The binder covers a patch of strands and neighboring loops on a DUF4156 domain-containing protein from an unclassified Campylobacter. The strands present a mix of nonpolar, aromatic and charged side chains, while the loops are mostly polar. The binder is a helical minibinder of 78 residues that meets this surface mainly with its first and fourth helices.

Target sequence: MKKLLFFTAICFYVNGLYASSHKIQTLTSRGAKVIITDETPKGCKSVGEVEAVDYRKNNESLVSFDLLSKGAINDLKNKAAKKTSANRPVIKIIESGYICGKKKSTQQGYECSYKEAISGKKSLFAVAYKAIVFNCN

Starting binder: MEDAESLIKIMLSFLPKEQRARIIEYYRLYRKLKRKGGKSAEAAKEVKKIIRKEIPGSRQRFLFSVFFRELIRLERRQ

A model of the two together, with the target as the first chain:
Amino acid sequence: MKKLLFFTAICFYVNGLYASSHKIQTLTSRGAKVIITDETPKGCKSVGEVEAVDYRKNNESLVSFDLLSKGAINDLKNKAAKKTSANRPVIKIIESGYICGKKKSTQQGYECSYKEAISGKKSLFAVAYKAIVFNCN
Amino acid sequence: MEDAESLIKIMLSFLPKEQRARIIEYYRLYRKLKRKGGKSAEAAKEVKKIIRKEIPGSRQRFLFSVFFRELIRLERRQ
Repeated sequence: MKKLLFFTAICFYVNGLYASSHKIQTLTSRGAKVIITDETPKGCKSVGEVEAVDYRKNNESLVSFDLLSKGAINDLKNKAAKKTSANRPVIKIIESGYICGKKKSTQQGYECSYKEAISGKKSLFAVAYKAIVFNCN
Repeated sequence: MEDAESLIKIMLSFLPKEQRARIIEYYRLYRKLKRKGGKSAEAAKEVKKIIRKEIPGSRQRFLFSVFFRELIRLERRQ
């Protein structure tokens, strides 16, 4: 563990030369097959729920809604793919949540609306989604 | 072994202090259940049941649950 932290510190030093940007979770090959639907799919069985989040880390500059949302969606799809053996899981997003703050703030977050989250007038700290996972085989 | 709670507090510093503190209490309960020989997945499931019981609004339950799960994920990376 301490030797791994030493390697991690070296990597942070190198990354510090290029300013910290937000990196999102990579969509796995199984996650890429997950389909998001607006409607409950007919002829499918609910196999559970998944929850996902992406959030701004302390050492990062402001992160756009589009990037945090994409990171949260990738997390959601990857988790949904693990929830079932189905080759093409279908998910329906049933809840969305956002954490905002005053501009340039790193603390004092509060739950905000979609309109606030996309406005550019607030710091955006987190985007979260909850979905039902369906097996449609 | 590094102090996972200190790292997690730093990573989630944007949350209001009271909300962050309560999520950390749920994380401590998860650790207690895990130390009693429970599997990580079973301990987390039990804590999520407690979150659903104790947090009255469905949106707040969702947010507590997702950030609680994020704490567990960060712990496993250490």

All structures and changes in binding here come from computation, not experiment. Every mutation is in the binder, and each mutant is made from and compared with the current lead, initially the starting binder.

Binder Arg59 forms salt bridges with target Glu95 and Glu111 and a hydrogen bond to the target's Ser96 backbone, while binder Glu70 hydrogen-bonds to target Tyr55. Which way does predicted affinity move with Arg59→Phe/Glu70→Gln, both in helix 4?

Prediction: Sharply downward. The mutant cannot be placed reliably on the target, so its contacts are unknown. Losing a positive charge beside two glutamates is a plausible cause, but the mutations are not tested separately.

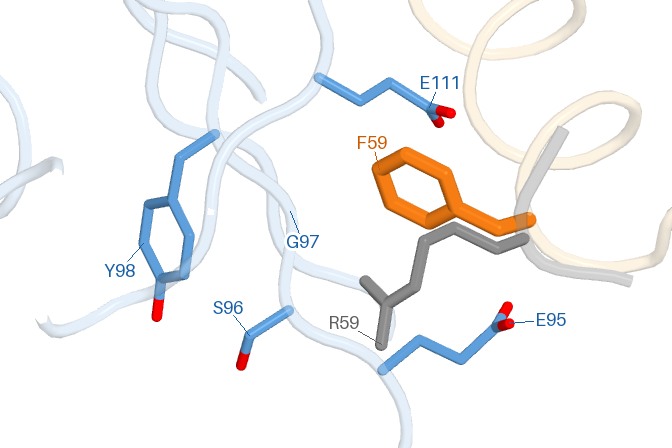
Arg59→Phe, with the old side chain gray, the new one orange, and target residues including Glu95, Ser96 and Glu111 blue. Only one of the repeated predictions is pictured each time, with dashes for its possible hydrogen bonds; a bond that most other predictions lack is treated as absent in the text.

Binder Phe14, in helix 1, lies against target Tyr55, Ile99, Phe125 and Ala126 and shares a backbone hydrogen bond with target Gly109. Is Phe14→Ile expected to gain or lose affinity?

Prediction: It gains a great deal and becomes the current lead. Isoleucine keeps target Tyr55, Phe125 and Gly109 as partners. Binder Leu7 and Ile10 now reach target Lys57, and binder Met11 meets target Tyr55, suggesting that the smaller side chain lets helix 1 settle more snugly.

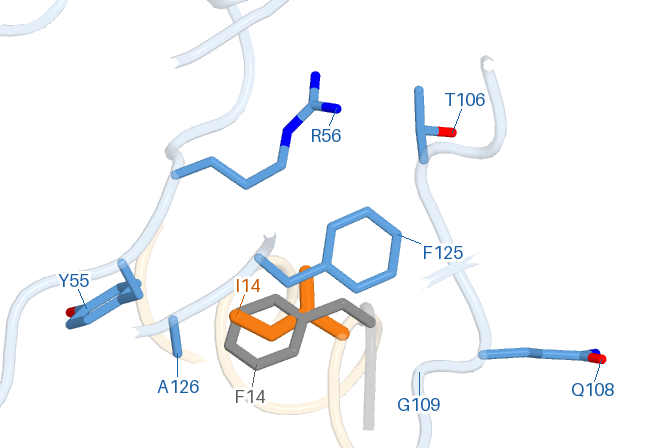
Phe14→Ile beside target Tyr55, Gly109 and Phe125.

Binder Phe67, in helix 4, rests on target Val53 and Ile99. Is the Phe67→His mutant predicted to bind worse?

Prediction: Yes, much worse. Histidine turns to target Tyr55 and hydrogen-bonds to it, while binder Glu70 loses its own bond there and binder Ser13 loses a backbone bond to target Gln108. In this background, the new polar contact apparently cannot repay what is given up.

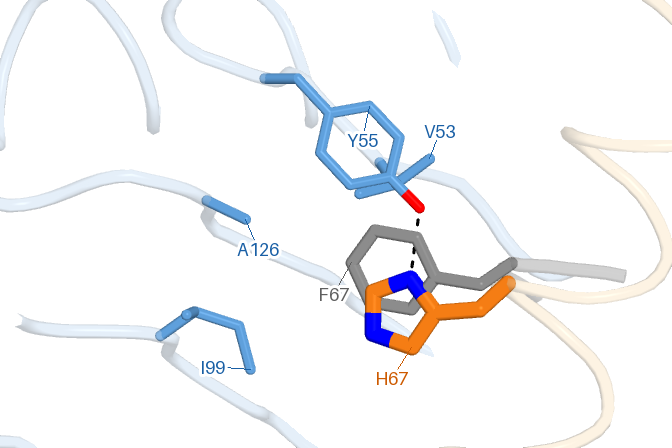
Phe67→His among target Val53, Tyr55, Ile99 and Ala126.

Binder Ile14 contacts target Tyr55, Phe125 and Gly109, whereas binder Arg52 (helix 3) and Arg73 (helix 4) have no lasting target partner. Good or bad for predicted binding: Ile14→Phe/Arg52→Lys/Arg73→Lys?

Prediction: Very bad. The binder shifts, its Phe14 lands on target Ile99 and Tyr110, and helix 1 lets go of target Lys57. Neither new lysine engages the target. Phenylalanine is the likeliest cause, since it undoes the earlier single mutation.

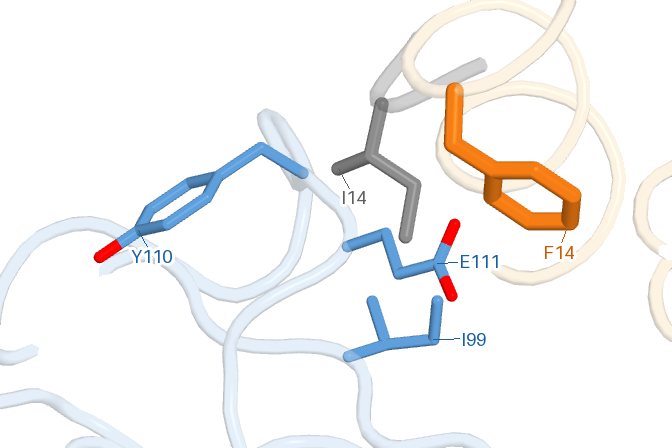
Ile14→Phe near target Ile99, Tyr110 and Glu111, with the old binder laid onto the new pose.

Binder Met11, in helix 1, touches target Tyr55, and binder Phe64, in helix 4, makes no consistent contact. How should Met11→Ile/Phe64→Tyr rank against the current lead in modelled binding?

Prediction: Above it, so both mutations are carried forward. Ile11 still touches target Tyr55, and Tyr64 finds no target partner. The contacts do not explain the gain or show which mutation supplies it.

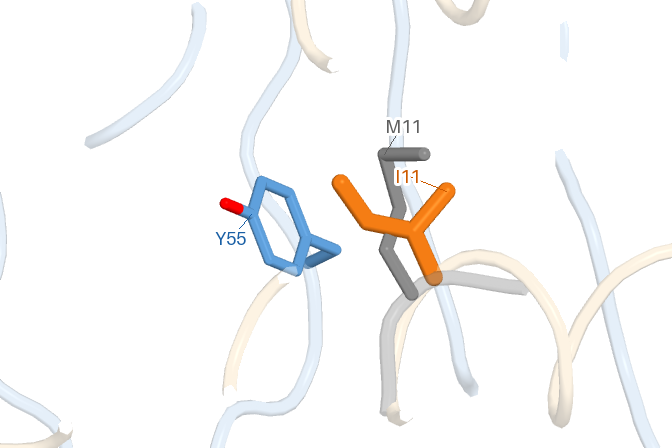
Met11→Ile next to target Tyr55.

Binder Pro16, in the loop after helix 1, nestles against target Ile99, Gly109 and Tyr110. Binder Glu70 touches target Val53 and hydrogen-bonds to target Tyr55. Would Pro16→Glu/Glu70→Met be expected to hurt binding?

Prediction: Yes, badly. Glu16 makes no lasting contact, Met70 keeps the packing without the hydrogen bond, and the binder shifts. Losing either proline's rigid ring or glutamate's polar tip could be responsible.

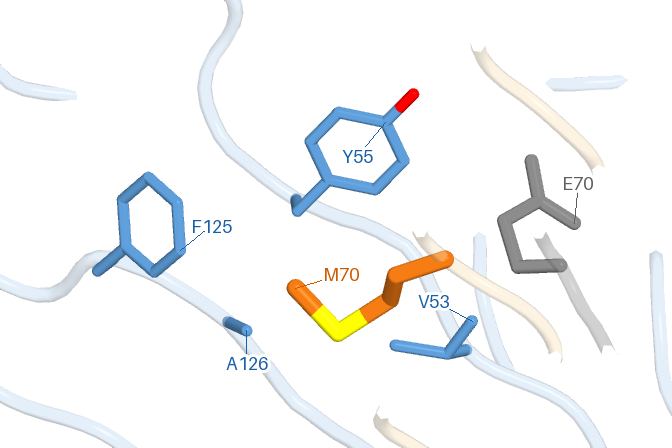
Glu70→Met with target Val53, Tyr55, Phe125 and Ala126.

In the current lead, binder Phe67 sits on target Val53, Ile99 and Ala126. Where does predicted affinity go with Phe67→His in this background?

Prediction: It stays about where it is, and the lead is unchanged. Histidine again hydrogen-bonds to target Tyr55, but this time binder Ser13 keeps its bond to target Gln108. The lead now carries Ile11 and Tyr64, which may help it absorb a previously costly mutation.

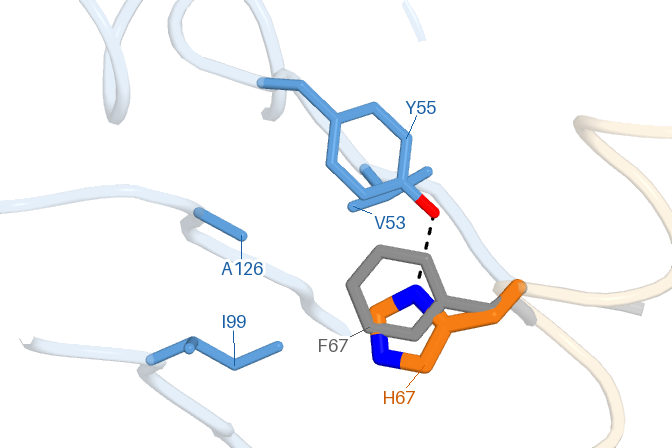
Phe67→His beside target Val53, Tyr55, Ile99 and Ala126.

Binder Arg69, in helix 4, forms a salt bridge with target Glu51. Does Arg69→Gly gain or lose computed affinity?

Prediction: Neither; affinity is roughly conserved, and the lead stays. The bridge disappears, and binder Glu2 picks up a hydrogen bond to the target's Asn58 backbone. The bridge may be worth little because other binder residues also engage target Glu51.

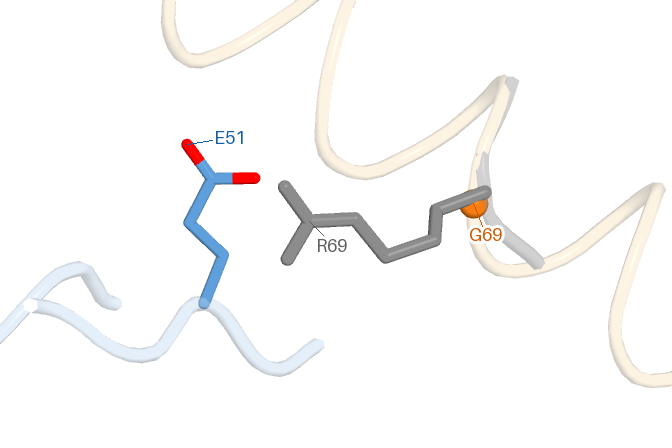
Arg69→Gly opposite target Glu51.

Binder Leu63, in helix 4, presses against target Gly97 and Glu111. Is the Leu63→Ile mutant expected to bind worse?

Prediction: Yes, worse. Isoleucine only grazes those two residues. It has the same atoms as leucine but branches nearer the backbone, so it probably fills the space over the target's glycine less well.

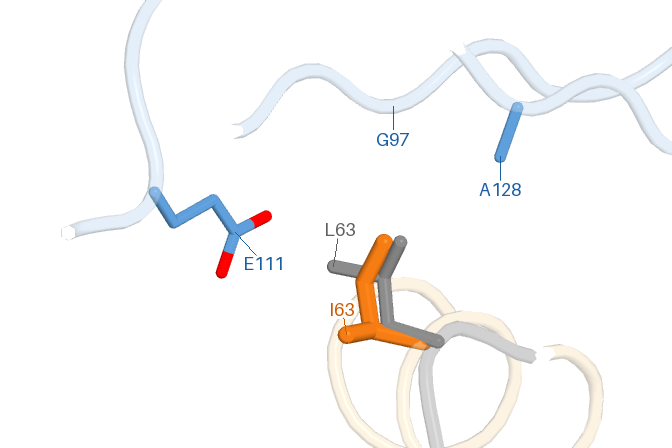
Leu63→Ile with target Gly97, Glu111 and Ala128.

Binder Ile14 touches target Phe125 and bonds to the target's Gly109 backbone, while the binder's loop residue Leu15 just brushes target Gln108 and Gly109. Is Ile14→Leu/Leu15→Arg good or bad for modelled binding?

Prediction: Very bad. Leu14 moves to target Ile99, Arg15 takes over the backbone bond, and binder residues 7, 10 and 11 lose their contacts with target Lys57 and Tyr55. The resemblance to the Ile14→Phe mutant suggests that shape at position 14 seats the helix, though arginine may contribute.

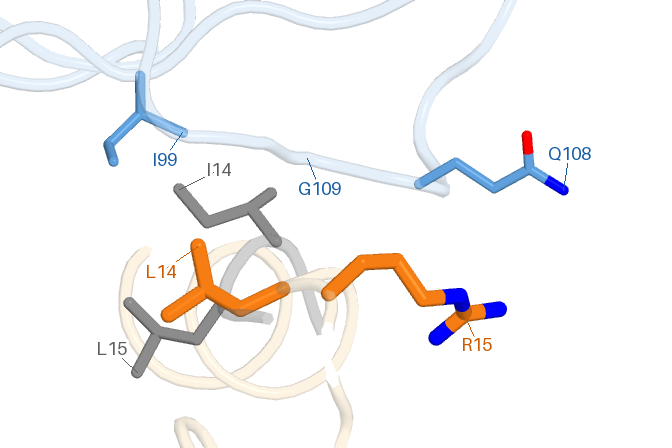
Ile14→Leu/Leu15→Arg near target Ile99, Gln108 and Gly109, with the old binder laid onto the new pose.

Binder Ile10, in helix 1, leans on target Lys57, while binder Gly37 (helix 2) and Lys48 (helix 3) have no stable target contact in the current lead. Would Ile10→Ser/Gly37→Thr/Lys48→Leu hurt predicted binding?

Prediction: No, it should help, and this mutant becomes the current lead. Ser10 still touches target Lys57 and adds hydrogen bonds to both the backbone and side chain of target Asn58. Thr37 and Leu48 stay off the interface. A small hydroxyl group plausibly suits this polar loop, although serine is never tested alone.

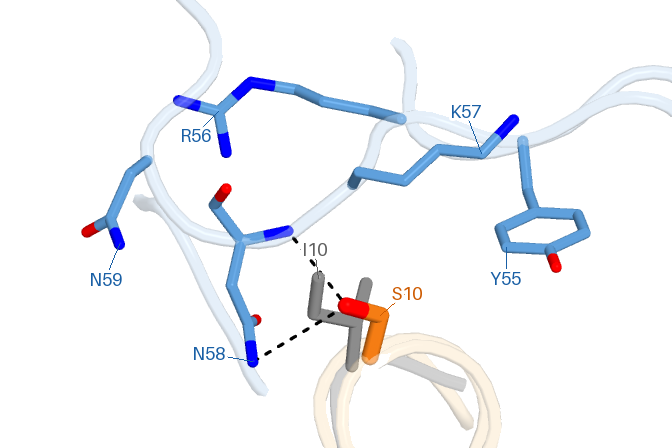
Ile10→Ser alongside target residues Tyr55 through Asn59.

In helix 4, binder Gln60 hydrogen-bonds to target Glu111, and binder Glu70 lies on target Val53 and Tyr55. Binder Phe62 spans target Glu51, Glu95, Ser96, Ala128, Tyr129 and Lys130. Where should Gln60→Met/Phe62→Ile/Glu70→Arg rank in predicted binding?

Prediction: Far below the current lead. Met60 touches target Glu111 without a hydrogen bond, and Ile62 reaches only target residues 128 to 130. Arg70 pairs with target Asp75 but approaches the positive target Lys79. Reduced packing, the lost bond and charge repulsion could all contribute.

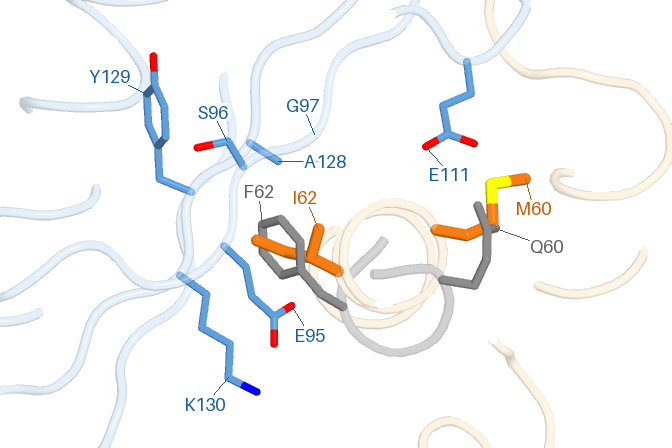
Gln60→Met/Phe62→Ile with target residues including Glu95, Glu111, Ala128 and Lys130.

Binder Lys9, in helix 1, only skims target Asn58. Which way does computed affinity move with Lys9→Glu?

Prediction: Hardly at all, and the lead stays. Glutamate makes the same glancing contact, so charge seems to matter little at this edge of the interface.

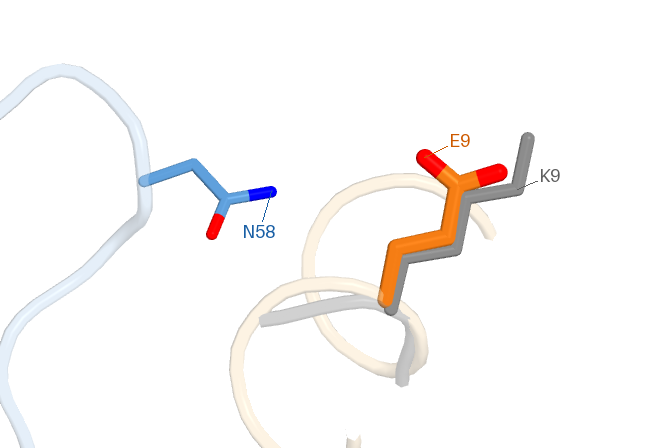
Lys9→Glu near target Asn58.

Neither binder Asp3, in the opening loop, nor binder Ile72, in helix 4, keeps in contact with the target. Is Asp3→Ser/Ile72→Ala expected to gain or lose affinity?

Prediction: It loses a great deal. The new residues also lack target partners, yet contacts with target Lys57, Glu111 and Ser96 are lost elsewhere. Contacts at the mutated sites cannot explain this; an effect on the binder's own fold is possible.

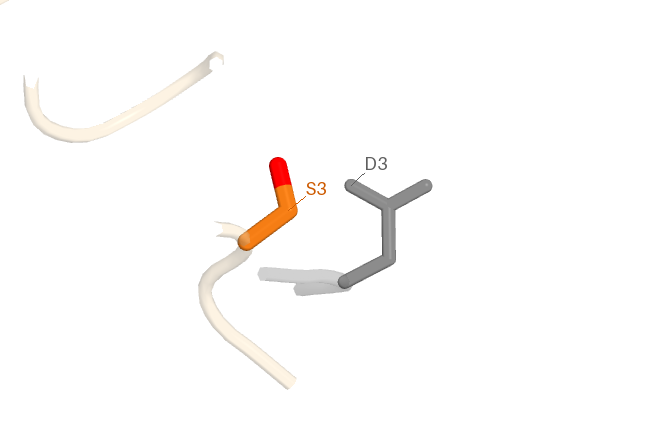
Asp3→Ser, with no target residue close enough to be drawn.

Binder Phe67 covers target Val53, Ile99 and Ala126, and binder Arg69 pairs with target Glu51. Is the Phe67→His/Arg69→Gly mutant predicted to bind worse?

Prediction: No, about equally, and the lead is retained. His67 hydrogen-bonds to target Tyr55, and Gly69 gives up the salt bridge. A new bridge from binder Arg59 to target Glu95 may offset some of the losses.

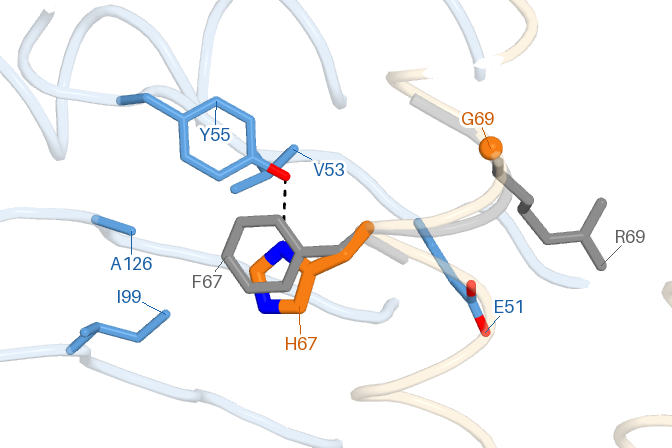
Phe67→His/Arg69→Gly with target Glu51, Val53, Tyr55, Ile99 and Ala126.

Binder Ser10 hydrogen-bonds to target Asn58, binder Arg69 bridges to target Glu51, and binder Glu70 rests on target Val53 and Tyr55. Good or bad for computed binding: Ser10→Glu/Arg69→Gly/Glu70→Ala?

Prediction: Very bad. Glu10 touches target Asn58 without hydrogen bonds, Gly69 has no partner, and Ala70 scarcely reaches the strand. Since Arg69→Gly is tolerated in other mutants, the changes at positions 10 and 70 are the likelier causes.

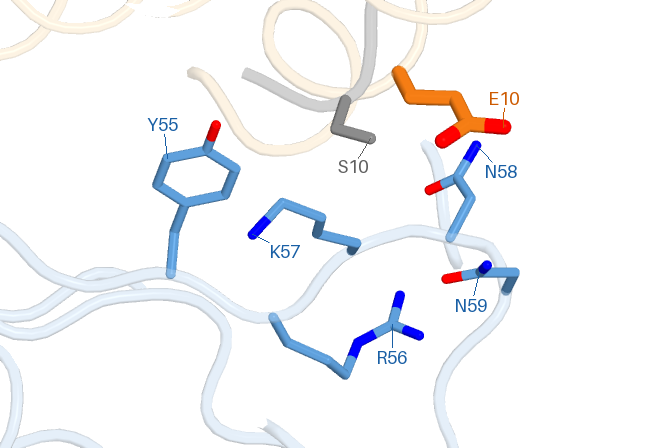
Ser10→Glu beside target residues Tyr55 through Asn59.

Binder Ser65, in helix 4, hydrogen-bonds to target Glu51, and binder Phe67 contacts target Val53, Ile99 and Ala126. Would Ser65→Arg/Phe67→His weaken the binder's modelled grip?

Prediction: No, it likely has no real effect, and the lead stands. Arg65 forms a salt bridge with target Glu51 but sits near target Lys130, so attraction and repulsion may cancel. His67 once more bonds to target Tyr55.

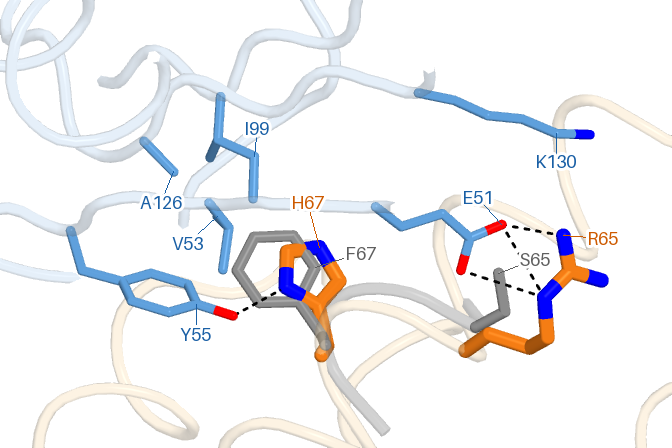
Ser65→Arg/Phe67→His with target residues including Glu51, Tyr55 and Lys130.

Binder Lys9 grazes target Asn58, binder Gln19 (helix 2) lightly meets target Ile99, and binder Glu70 lies against target Val53 and Tyr55. How should Lys9→His/Gln19→Trp/Glu70→Trp rank in predicted binding?

Prediction: Far below the current lead. His9 remains marginal, Trp19 settles on target Ile99 and Glu111, and Trp70 keeps glutamate's partners. Binder Val66, however, loses its hydrogen bond with target Glu51 and its contact with target Ala52. The bulky rings may nudge helix 4 out of place.

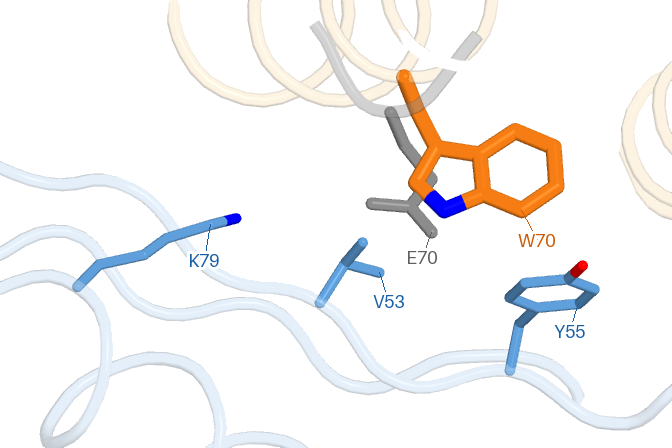
Glu70→Trp near target Val53, Tyr55 and Lys79.

The best design overall carries Ile10→Ser/Met11→Ile/Phe14→Ile/Gly37→Thr/Lys48→Leu/Phe64→Tyr. It is predicted to bind far better than the starting binder, and its interface is modelled with confidence.

Final binder: MEDAESLIKSILSILPKEQRARIIEYYRLYRKLKRKTGKSAEAAKEVLKIIRKEIPGSRQRFLYSVFFRELIRLERRQ

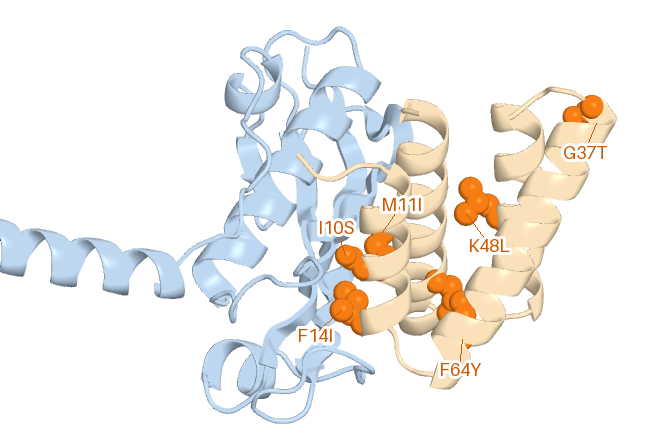
The final complex, with the target pale blue, the binder pale orange and the side chains that differ from the start as orange spheres.

Along binder helix 1, the predictions favor close fit over bulk. The clearest preference is for isoleucine over phenylalanine at position 14, against target Tyr55 and Phe125. With less direct support, they favor serine at 10 for hydrogen bonds to target Asn58, isoleucine at 11 on target Tyr55, and proline at 16 in the following loop.

Along binder helix 4, they favor leucine over isoleucine at 63, above target Gly97. Combined mutants also suggest keeping Arg59 and Gln60 facing target Glu111, a broad aromatic ring at 62, and glutamate at 70, since every mutant that replaces it fares much worse. Binder positions 9, 65 and 69 tolerate the changes tried, while phenylalanine is the safer choice at 67 because histidine's effect depends on the background. The predictions argue against mutations that pull helix 1 away from target Lys57, against crowding the interface with tryptophans, and against assuming that residues without target contacts, such as binder Asp3 and Ile72, are free to change.